Q: The target is a bacterial AbrB/MazE/SpoVT family DNA-binding domain-containing protein, possibly just one domain of it, and the binder is a nanobody.

Target: MKIKRTSMLSGKERTMDLPVTDEQFAKFEAGALIQDAFPNLTDSQREFILTGSTDDEWDEAFGDEDEDDFEPIDGDIPAF

Starting nanobody: EVQLVESGGGLVQAGGSLRLSCVASGINVELAIAAWYRQPPGNERDWVATIGFFIEKDADSVKGRFTVSRDNAKNTLYLQMNSLEPEDTATYYCWDELAKIWGQGTLVTVSS

A model of the two together, with the target as the first chain:
């Protein structure tokens, strides 16, 4: 099933093909905990349902990606 | 508005443990994607760890030693630091990805 979300990390619309059913979504929307509604999903897939963020976006925003073209502009990093 | 206040830093011996706190106001940590960074003396600010709703990522240098958590009732983020090494000496900062806000930092000194 294709799930479309707006990513909280990038603000971009993302679509993932997740192994979920309309019945699982009905349980989730009825108030079931996400891990109870979607016991077959990984933590990354559950994260996508809630935040719209993908593993690639997490790697880009945090972690081991090189900064050769990245310059954070959010203040606090002294420009000197 | 939005503020993050770190605490819990101090002097600790190598092999020791320390828990840092980041108290948030103006945001709800339950709905946050939050990170810890550190700035060693004379160096740039480095990413340490990030926590989302179900996943977390850690820098390789702290993997298996540091754990990020949150207490929604206290609106607080934690960084549990175990097996500390002198190389972990730095000012530690809390970061909220959605609000793009830094805390003021808390100094951790690890002595041999």
């Amino acid at each position: 099933m294709k799930i479309k979300r707006t990513s909280m990390l990038s603000g971009k619309e993302r679509t993932m093909d997740l192994p979920v059913t309309d019945e699982q979504f009905a349980k989730f929307e009825a108030g079931a905990l996400i891990q109870d509604a979607f016991p077959n999903l990984t933590d990354s897939q559950r994260e996508f349902i809630l935040t719209g963020s993908t593993d690639d976006e997490w790697d880009e925003a945090f972690g081991d990606e090189d900064e050769d073209d990245f310059e954070p502009i959010d203040g606090d990093i002294p420009a000197f | 508005e939005v503020q993050l206040v770190e605490s819990g830093g101090g002097l600790v011996q190598a092999g020791g443990s320390l828990r840092l706190s980041c108290v948030a106001s103006g945001i709800n940590v339950e709905l946050a994607i939050a990170a810890w960074y550190r700035q060693p003396p004379g160096n740039e600010r480095d990413w340490v760890a990030t926590i989302g709703f179900f996943i977390e990522k850690d820098a390789d240098s702290v993997k298996g030693r540091f754990t990020v958590s949150r207490d929604n009732a206290k609106n607080t983020l934690y960084l549990q630091m175990n097996s500390l090494e002198p190389e972990d000496t730095a000012t530690y900062y809390c970061w909220d990805e959605l609000a793009k806000i830094w805390g003021q930092g808390t100094l951790v000194t690890v002595s041999s």

How do they sit together?

A: Every structure and binding effect described here is computed, not measured. Numbering is sequential along each chain, with no antibody scheme.

The nanobody covers a mostly helical surface. Its I33, W47 and T50 gather around the target's F62, with I33 and T50 also reaching W58. In CDR2, F53, F54 and I55 each make a backbone hydrogen bond with target E47, while K57 forms a salt bridge with target D59. From CDR3, E97 and L98 meet the target loop bearing M8 and L9.

Q: What does A99S do?

A: Predicted affinity is essentially unchanged. Neither alanine nor serine at this CDR3 position keeps hold of the target, so the added hydroxyl has no evident partner there. The starting design remains the current lead.

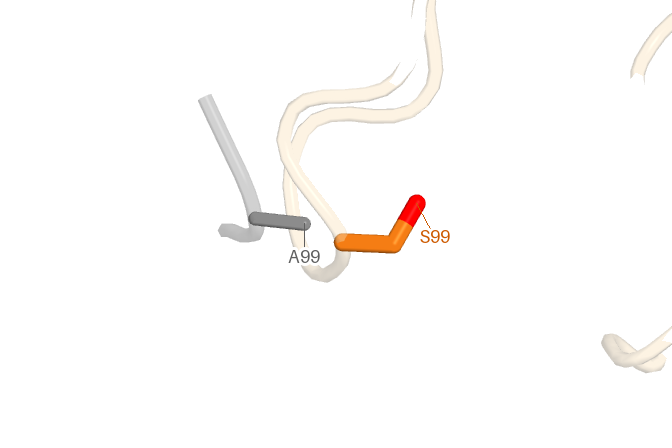
A99S, with no target residue near enough to draw; close-ups show old side chains in gray, new ones in orange and target residues in blue. These views use one predicted model apiece and draw its polar contacts as dashes; some don't hold up in repeat predictions, and the text doesn't count them.

Q: And T50Y/I51M, in CDR2?

A: Predicted affinity is lower, and both swaps are dropped. The binder's T50 fits against target W58 and F62, while I51 only grazes W58. Tyrosine may crowd those rings, but the mutant's pose is uncertain and methionine could share the blame.

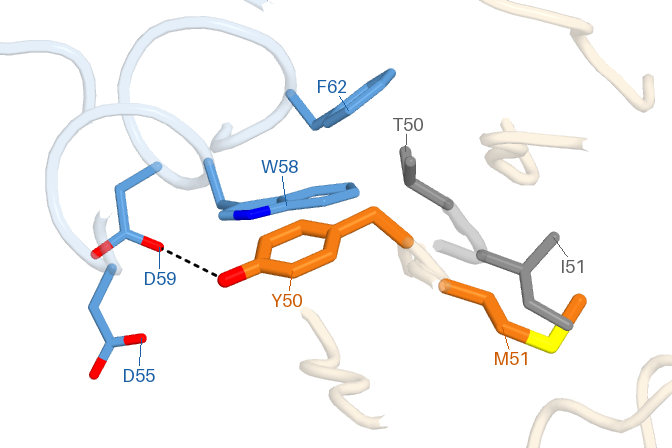
T50Y/I51M near target D55, W58, D59 and F62.

Q: How about G52N/F53L?

A: This pair lowers predicted affinity and is set aside. The binder's G52 skims target E47 and W58, and F53 rests on target L50 and T51. Asparagine may need room or backbone freedom that only glycine allows, though no reliable pose emerges to check.

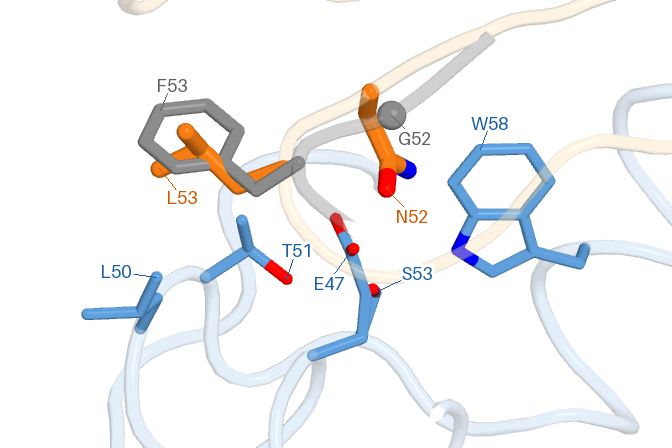
G52N/F53L laid onto the earlier pose, with target E47, L50, T51 and W58.

Q: What comes of I33W/I55R?

A: Lower predicted affinity, with no dependable placement. In the current lead, CDR1's I33 nestles among target L9, T51, W58 and F62, and I55 lies along target D43, S44, E47 and W58. Tryptophan could overfill the first site, or arginine could fit the second poorly despite the nearby acids. Both isoleucines stay.

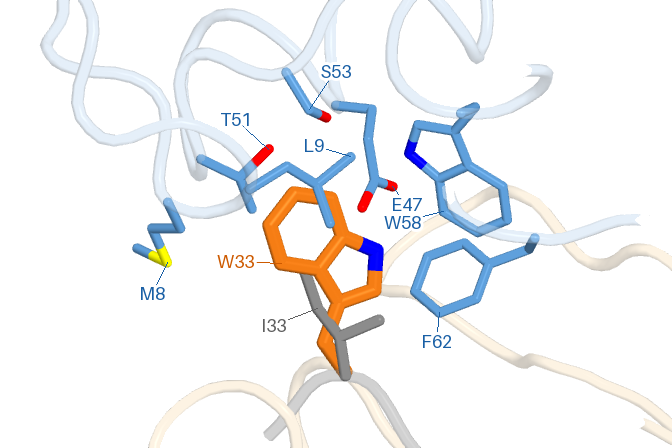
I33W amid target M8, L9, T51, W58 and F62.

Q: Take I33D/G52N/F53Y.

A: The prediction is for lower affinity, so none is kept. Aspartate would put a charge in the binder's largely nonpolar I33 site, which is usually costly. Both CDR2 swaps also add polar bulk near target E47 and L50. With the pose in doubt, the causes cannot be separated.

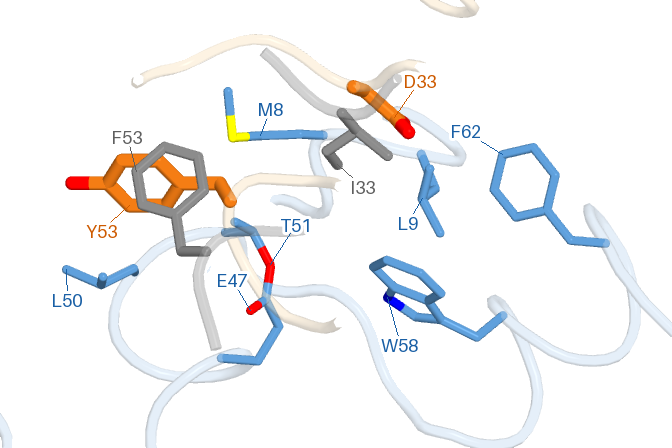
I33D and F53Y overlaid on the earlier pose, near target L9, L50, T51, W58 and F62.

Q: What happens with F54V/K57R?

A: Predicted affinity is higher, making this the current lead. The binder's V54 gives up phenylalanine's contacts with target I34 and L50, but keeps D43, R46 and the backbone bond to E47, which it now also presses against. R57 still lies on target W58 and forms salt bridges with both D55 and D59, where lysine reaches only D59. The binder's F53 also picks up target M8. Arginine's broad charged group plausibly suits the paired acids, though neither swap is tested alone.

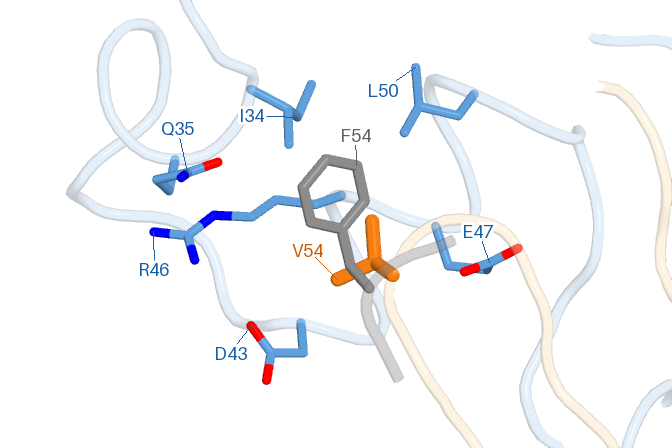
F54V beside target I34, D43, R46, E47 and L50.

Q: From there, V54I/R57G?

A: Predicted affinity is much lower, and the pair is discarded. Glycine cannot make the binder's salt bridges to target D55 and D59 or cover W58. That seems a larger disturbance than one extra carbon near target D43 and R46, but no trustworthy pose confirms it.

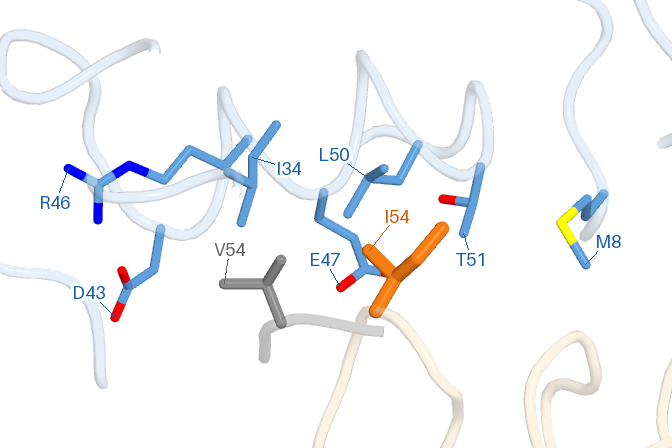
V54I placed on the earlier pose, with target D43, R46, E47 and L50.

Q: What about A35D/E97M?

A: The computed affinity ends up far lower, so neither survives. The binder's A35 just brushes target F62, and E97 leans on L9 and F62. An aspartate beside that ring may be hard to accommodate. Methionine's part is unclear, as is the mutant's position on the target.

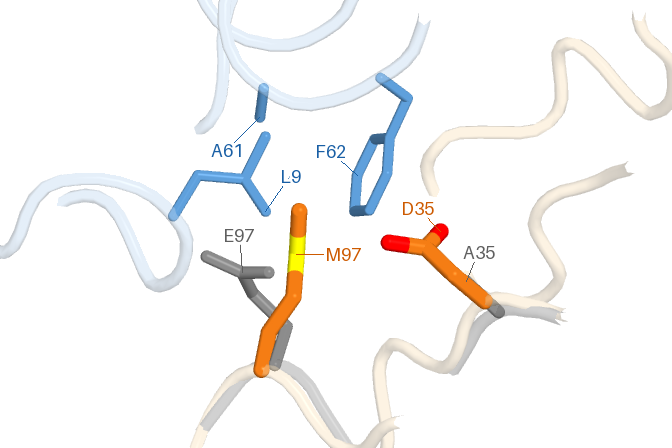
A35D/E97M superposed on the earlier pose, near target L9, A61 and F62.

Q: How does T50W/L98E fare?

A: It is rejected, with much lower predicted affinity and no convincing pose. Tryptophan demands far more space than the binder's T50 occupies against target W58 and F62. Glutamate replaces L98's nonpolar contact with target M8 and adds negative charge toward an acidic protein. Either could hurt.

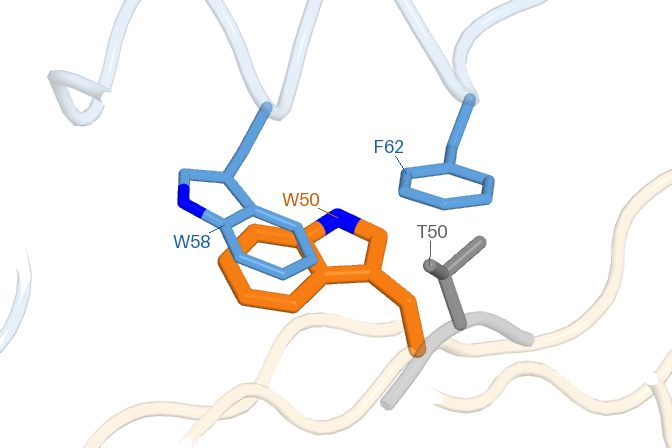
T50W facing target W58 and F62.

Q: And I33V/E56T/R57K?

A: Affinity is predicted to be lower, and the current lead stands. Valine shortens the binder's I33, which here touches target M8, L9, T51, W58 and F62. Lysine may forfeit the bridge to target D55, while the binder's E56 has no lasting contact to lose. These are inferences, since the mutant cannot be placed reliably.

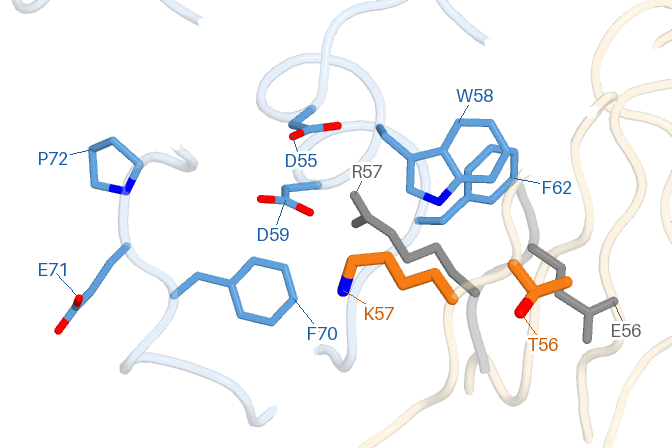
E56T and R57K near target D55, W58, D59 and F62.

Q: What does G52Y/F53Y give?

A: Far lower predicted affinity, so it goes no further. A ring replaces the binder's glycine right beside target E47 and W58, and position 53 gains a hydroxyl near target M8, L50 and T51. Crowding could disrupt CDR2's backbone bonds, although the resulting geometry is unresolved.

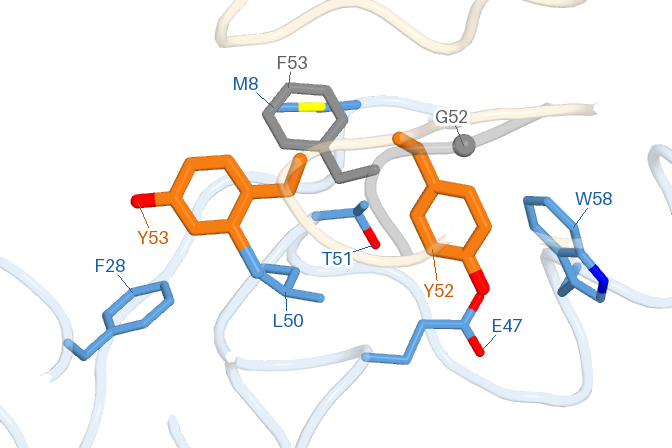
G52Y/F53Y among target M8, E47, L50, T51 and W58.

Q: How about F53L/E97N?

A: Predicted affinity comes out higher, and both swaps enter the current lead. The binder's L53 loses target M8 but retains L50, T51 and the backbone bond to E47. N97 trades glutamate's contacts with target L9 and F62 for a hydrogen bond to the backbone of M8. Meanwhile the binder's W95 gains target F62, and L98 leaves M8.

Replacing an acid with a neutral hydrogen-bond donor may suit this target, though the credit cannot be divided. Leucine's acceptability here also casts suspicion on asparagine in the earlier G52N/F53L.

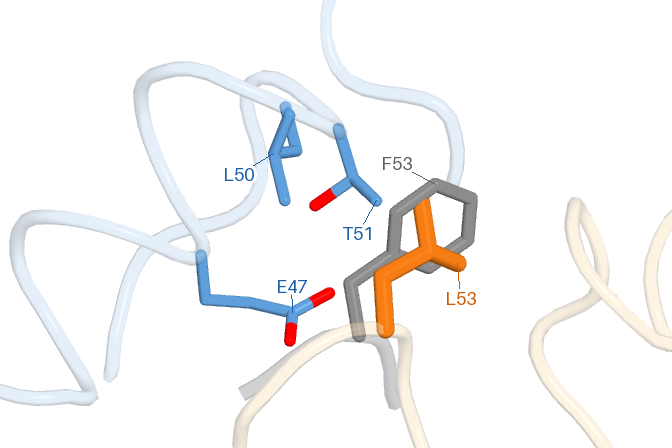
F53L with target E47, L50 and T51, the old binder laid onto the new pose.

Q: What about A34L by itself?

A: Higher predicted affinity earns it a place in the current lead. Neither residue at this CDR1 position makes a stable target contact, so the effect looks indirect, perhaps through the nanobody's internal packing. The binder's A35 now meets target F62 as W95 lets go. Its N97 shifts its hydrogen bond from the backbone of target M8 to that of L9, and also rests against L9.

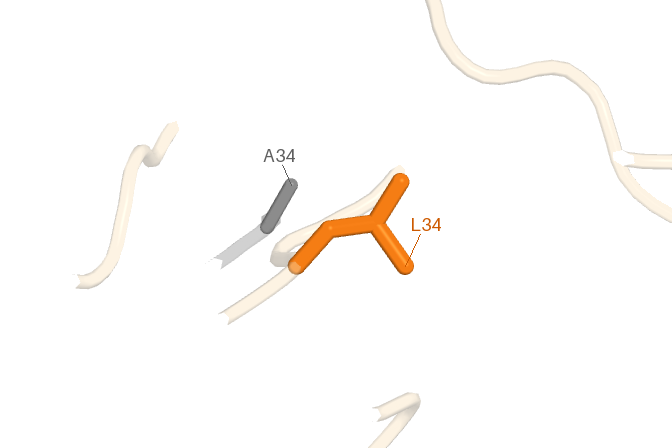
A34L, with no target residue within drawing range.

Q: And T50W/I55Y?

A: The modelled affinity is far lower, and both are left behind. Large rings replace the binder's T50, next to target W58 and F62, and I55, next to target D43, E47 and W58. No credible pose results. Every aromatic tried at binder position 50 accompanies a loss, suggesting limited space, but each comes with another swap.

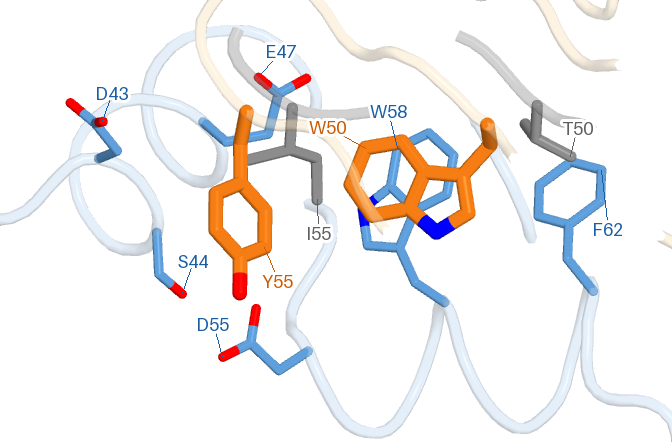
T50W/I55Y near target D43, E47, W58 and F62.

Q: What does G52P do?

A: Alone, it makes predicted affinity much lower, so glycine stays. The binder's G52 has only glancing contact with target E47 and W58, but directly precedes the three residues whose backbone bonds hold E47. The pose is uncertain, yet a need for glycine's small size or flexibility would fit the asparagine and tyrosine results too.

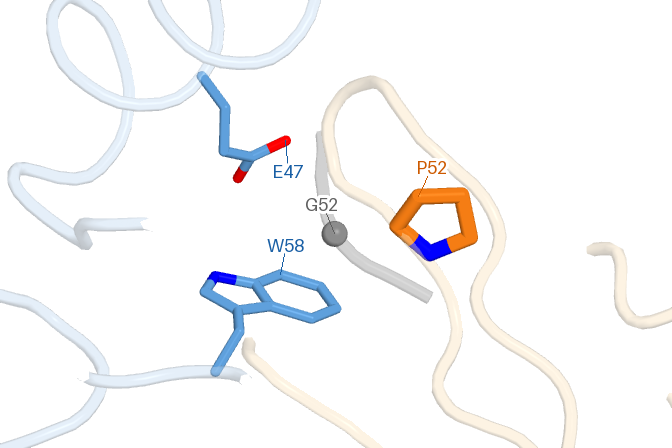
G52P set on the earlier pose, beside target E47 and W58.

Q: And E56S/D58Y/A99S?

A: Predicted affinity is higher, and this mutant becomes the current lead. None of these binder positions holds a persistent target contact before or after. The binder's W95 regains target F62 as A35 releases it, and N97 leaves target L9 to bond with M8's backbone again. These shifts do not clearly explain the gain. Removing two acids may ease repulsion from the acidic target, especially as A99S alone is neutral in the starting design.

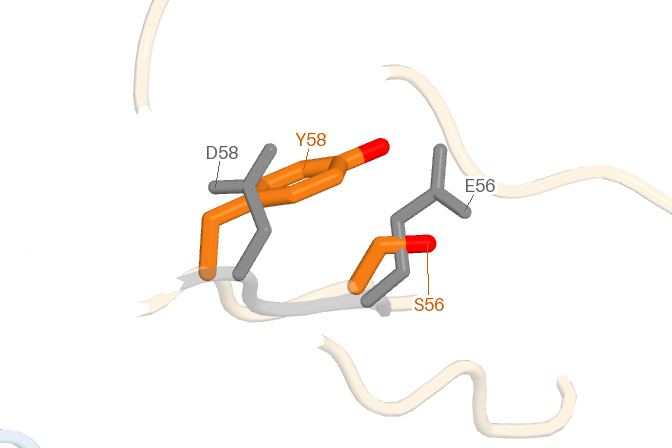
E56S and D58Y, with no target residue close enough to show.

Q: Which design is best overall?

A: That one, carrying A34L/F53L/F54V/E56S/K57R/D58Y/E97N/A99S. Its predicted affinity is much higher than the starting design's, and its interface is modelled with confidence.

Final nanobody: EVQLVESGGGLVQAGGSLRLSCVASGINVELAILAWYRQPPGNERDWVATIGLVISRYADSVKGRFTVSRDNAKNTLYLQMNSLEPEDTATYYCWDNLSKIWGQGTLVTVSS

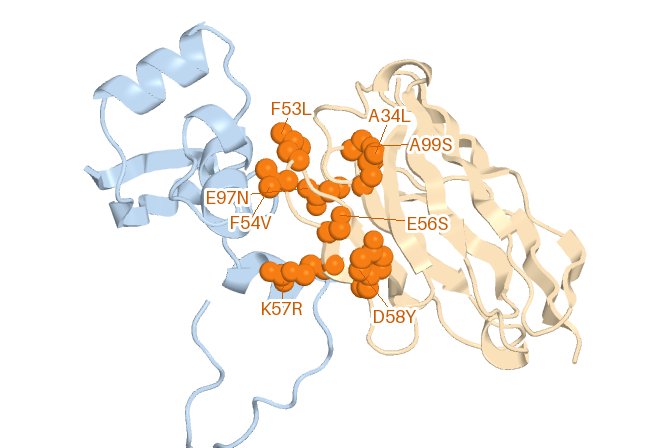
The whole final complex, with the target pale blue, the binder pale orange and side chains that differ from the start as orange spheres.

Q: So what does this target want from a binder?

A: The predictions favor a snug, mostly nonpolar fit around target W58 and F62, supplied by the binder's I33, W47, T50 and W95. In CDR2 they favor glycine at 52, followed by the aliphatic L53, V54 and I55, whose backbone bonds hold target E47. Arginine at binder position 57 suits target D55 and D59, and neutral N97 offers a hydrogen bond to the target's M8 backbone. Away from direct contact, they favor leucine at binder position 34 and, tentatively, fewer acids, although the binder's D60 still makes a backbone hydrogen bond with target D64 despite their like charges.

They disfavor replacing the binder's G52, putting large rings at 33, 50 or 55, adding acids at 33, 35 or 98, and stripping the positive side chain from 57. Apart from G52P, those warnings rest on combined swaps, so they are less certain for any one position.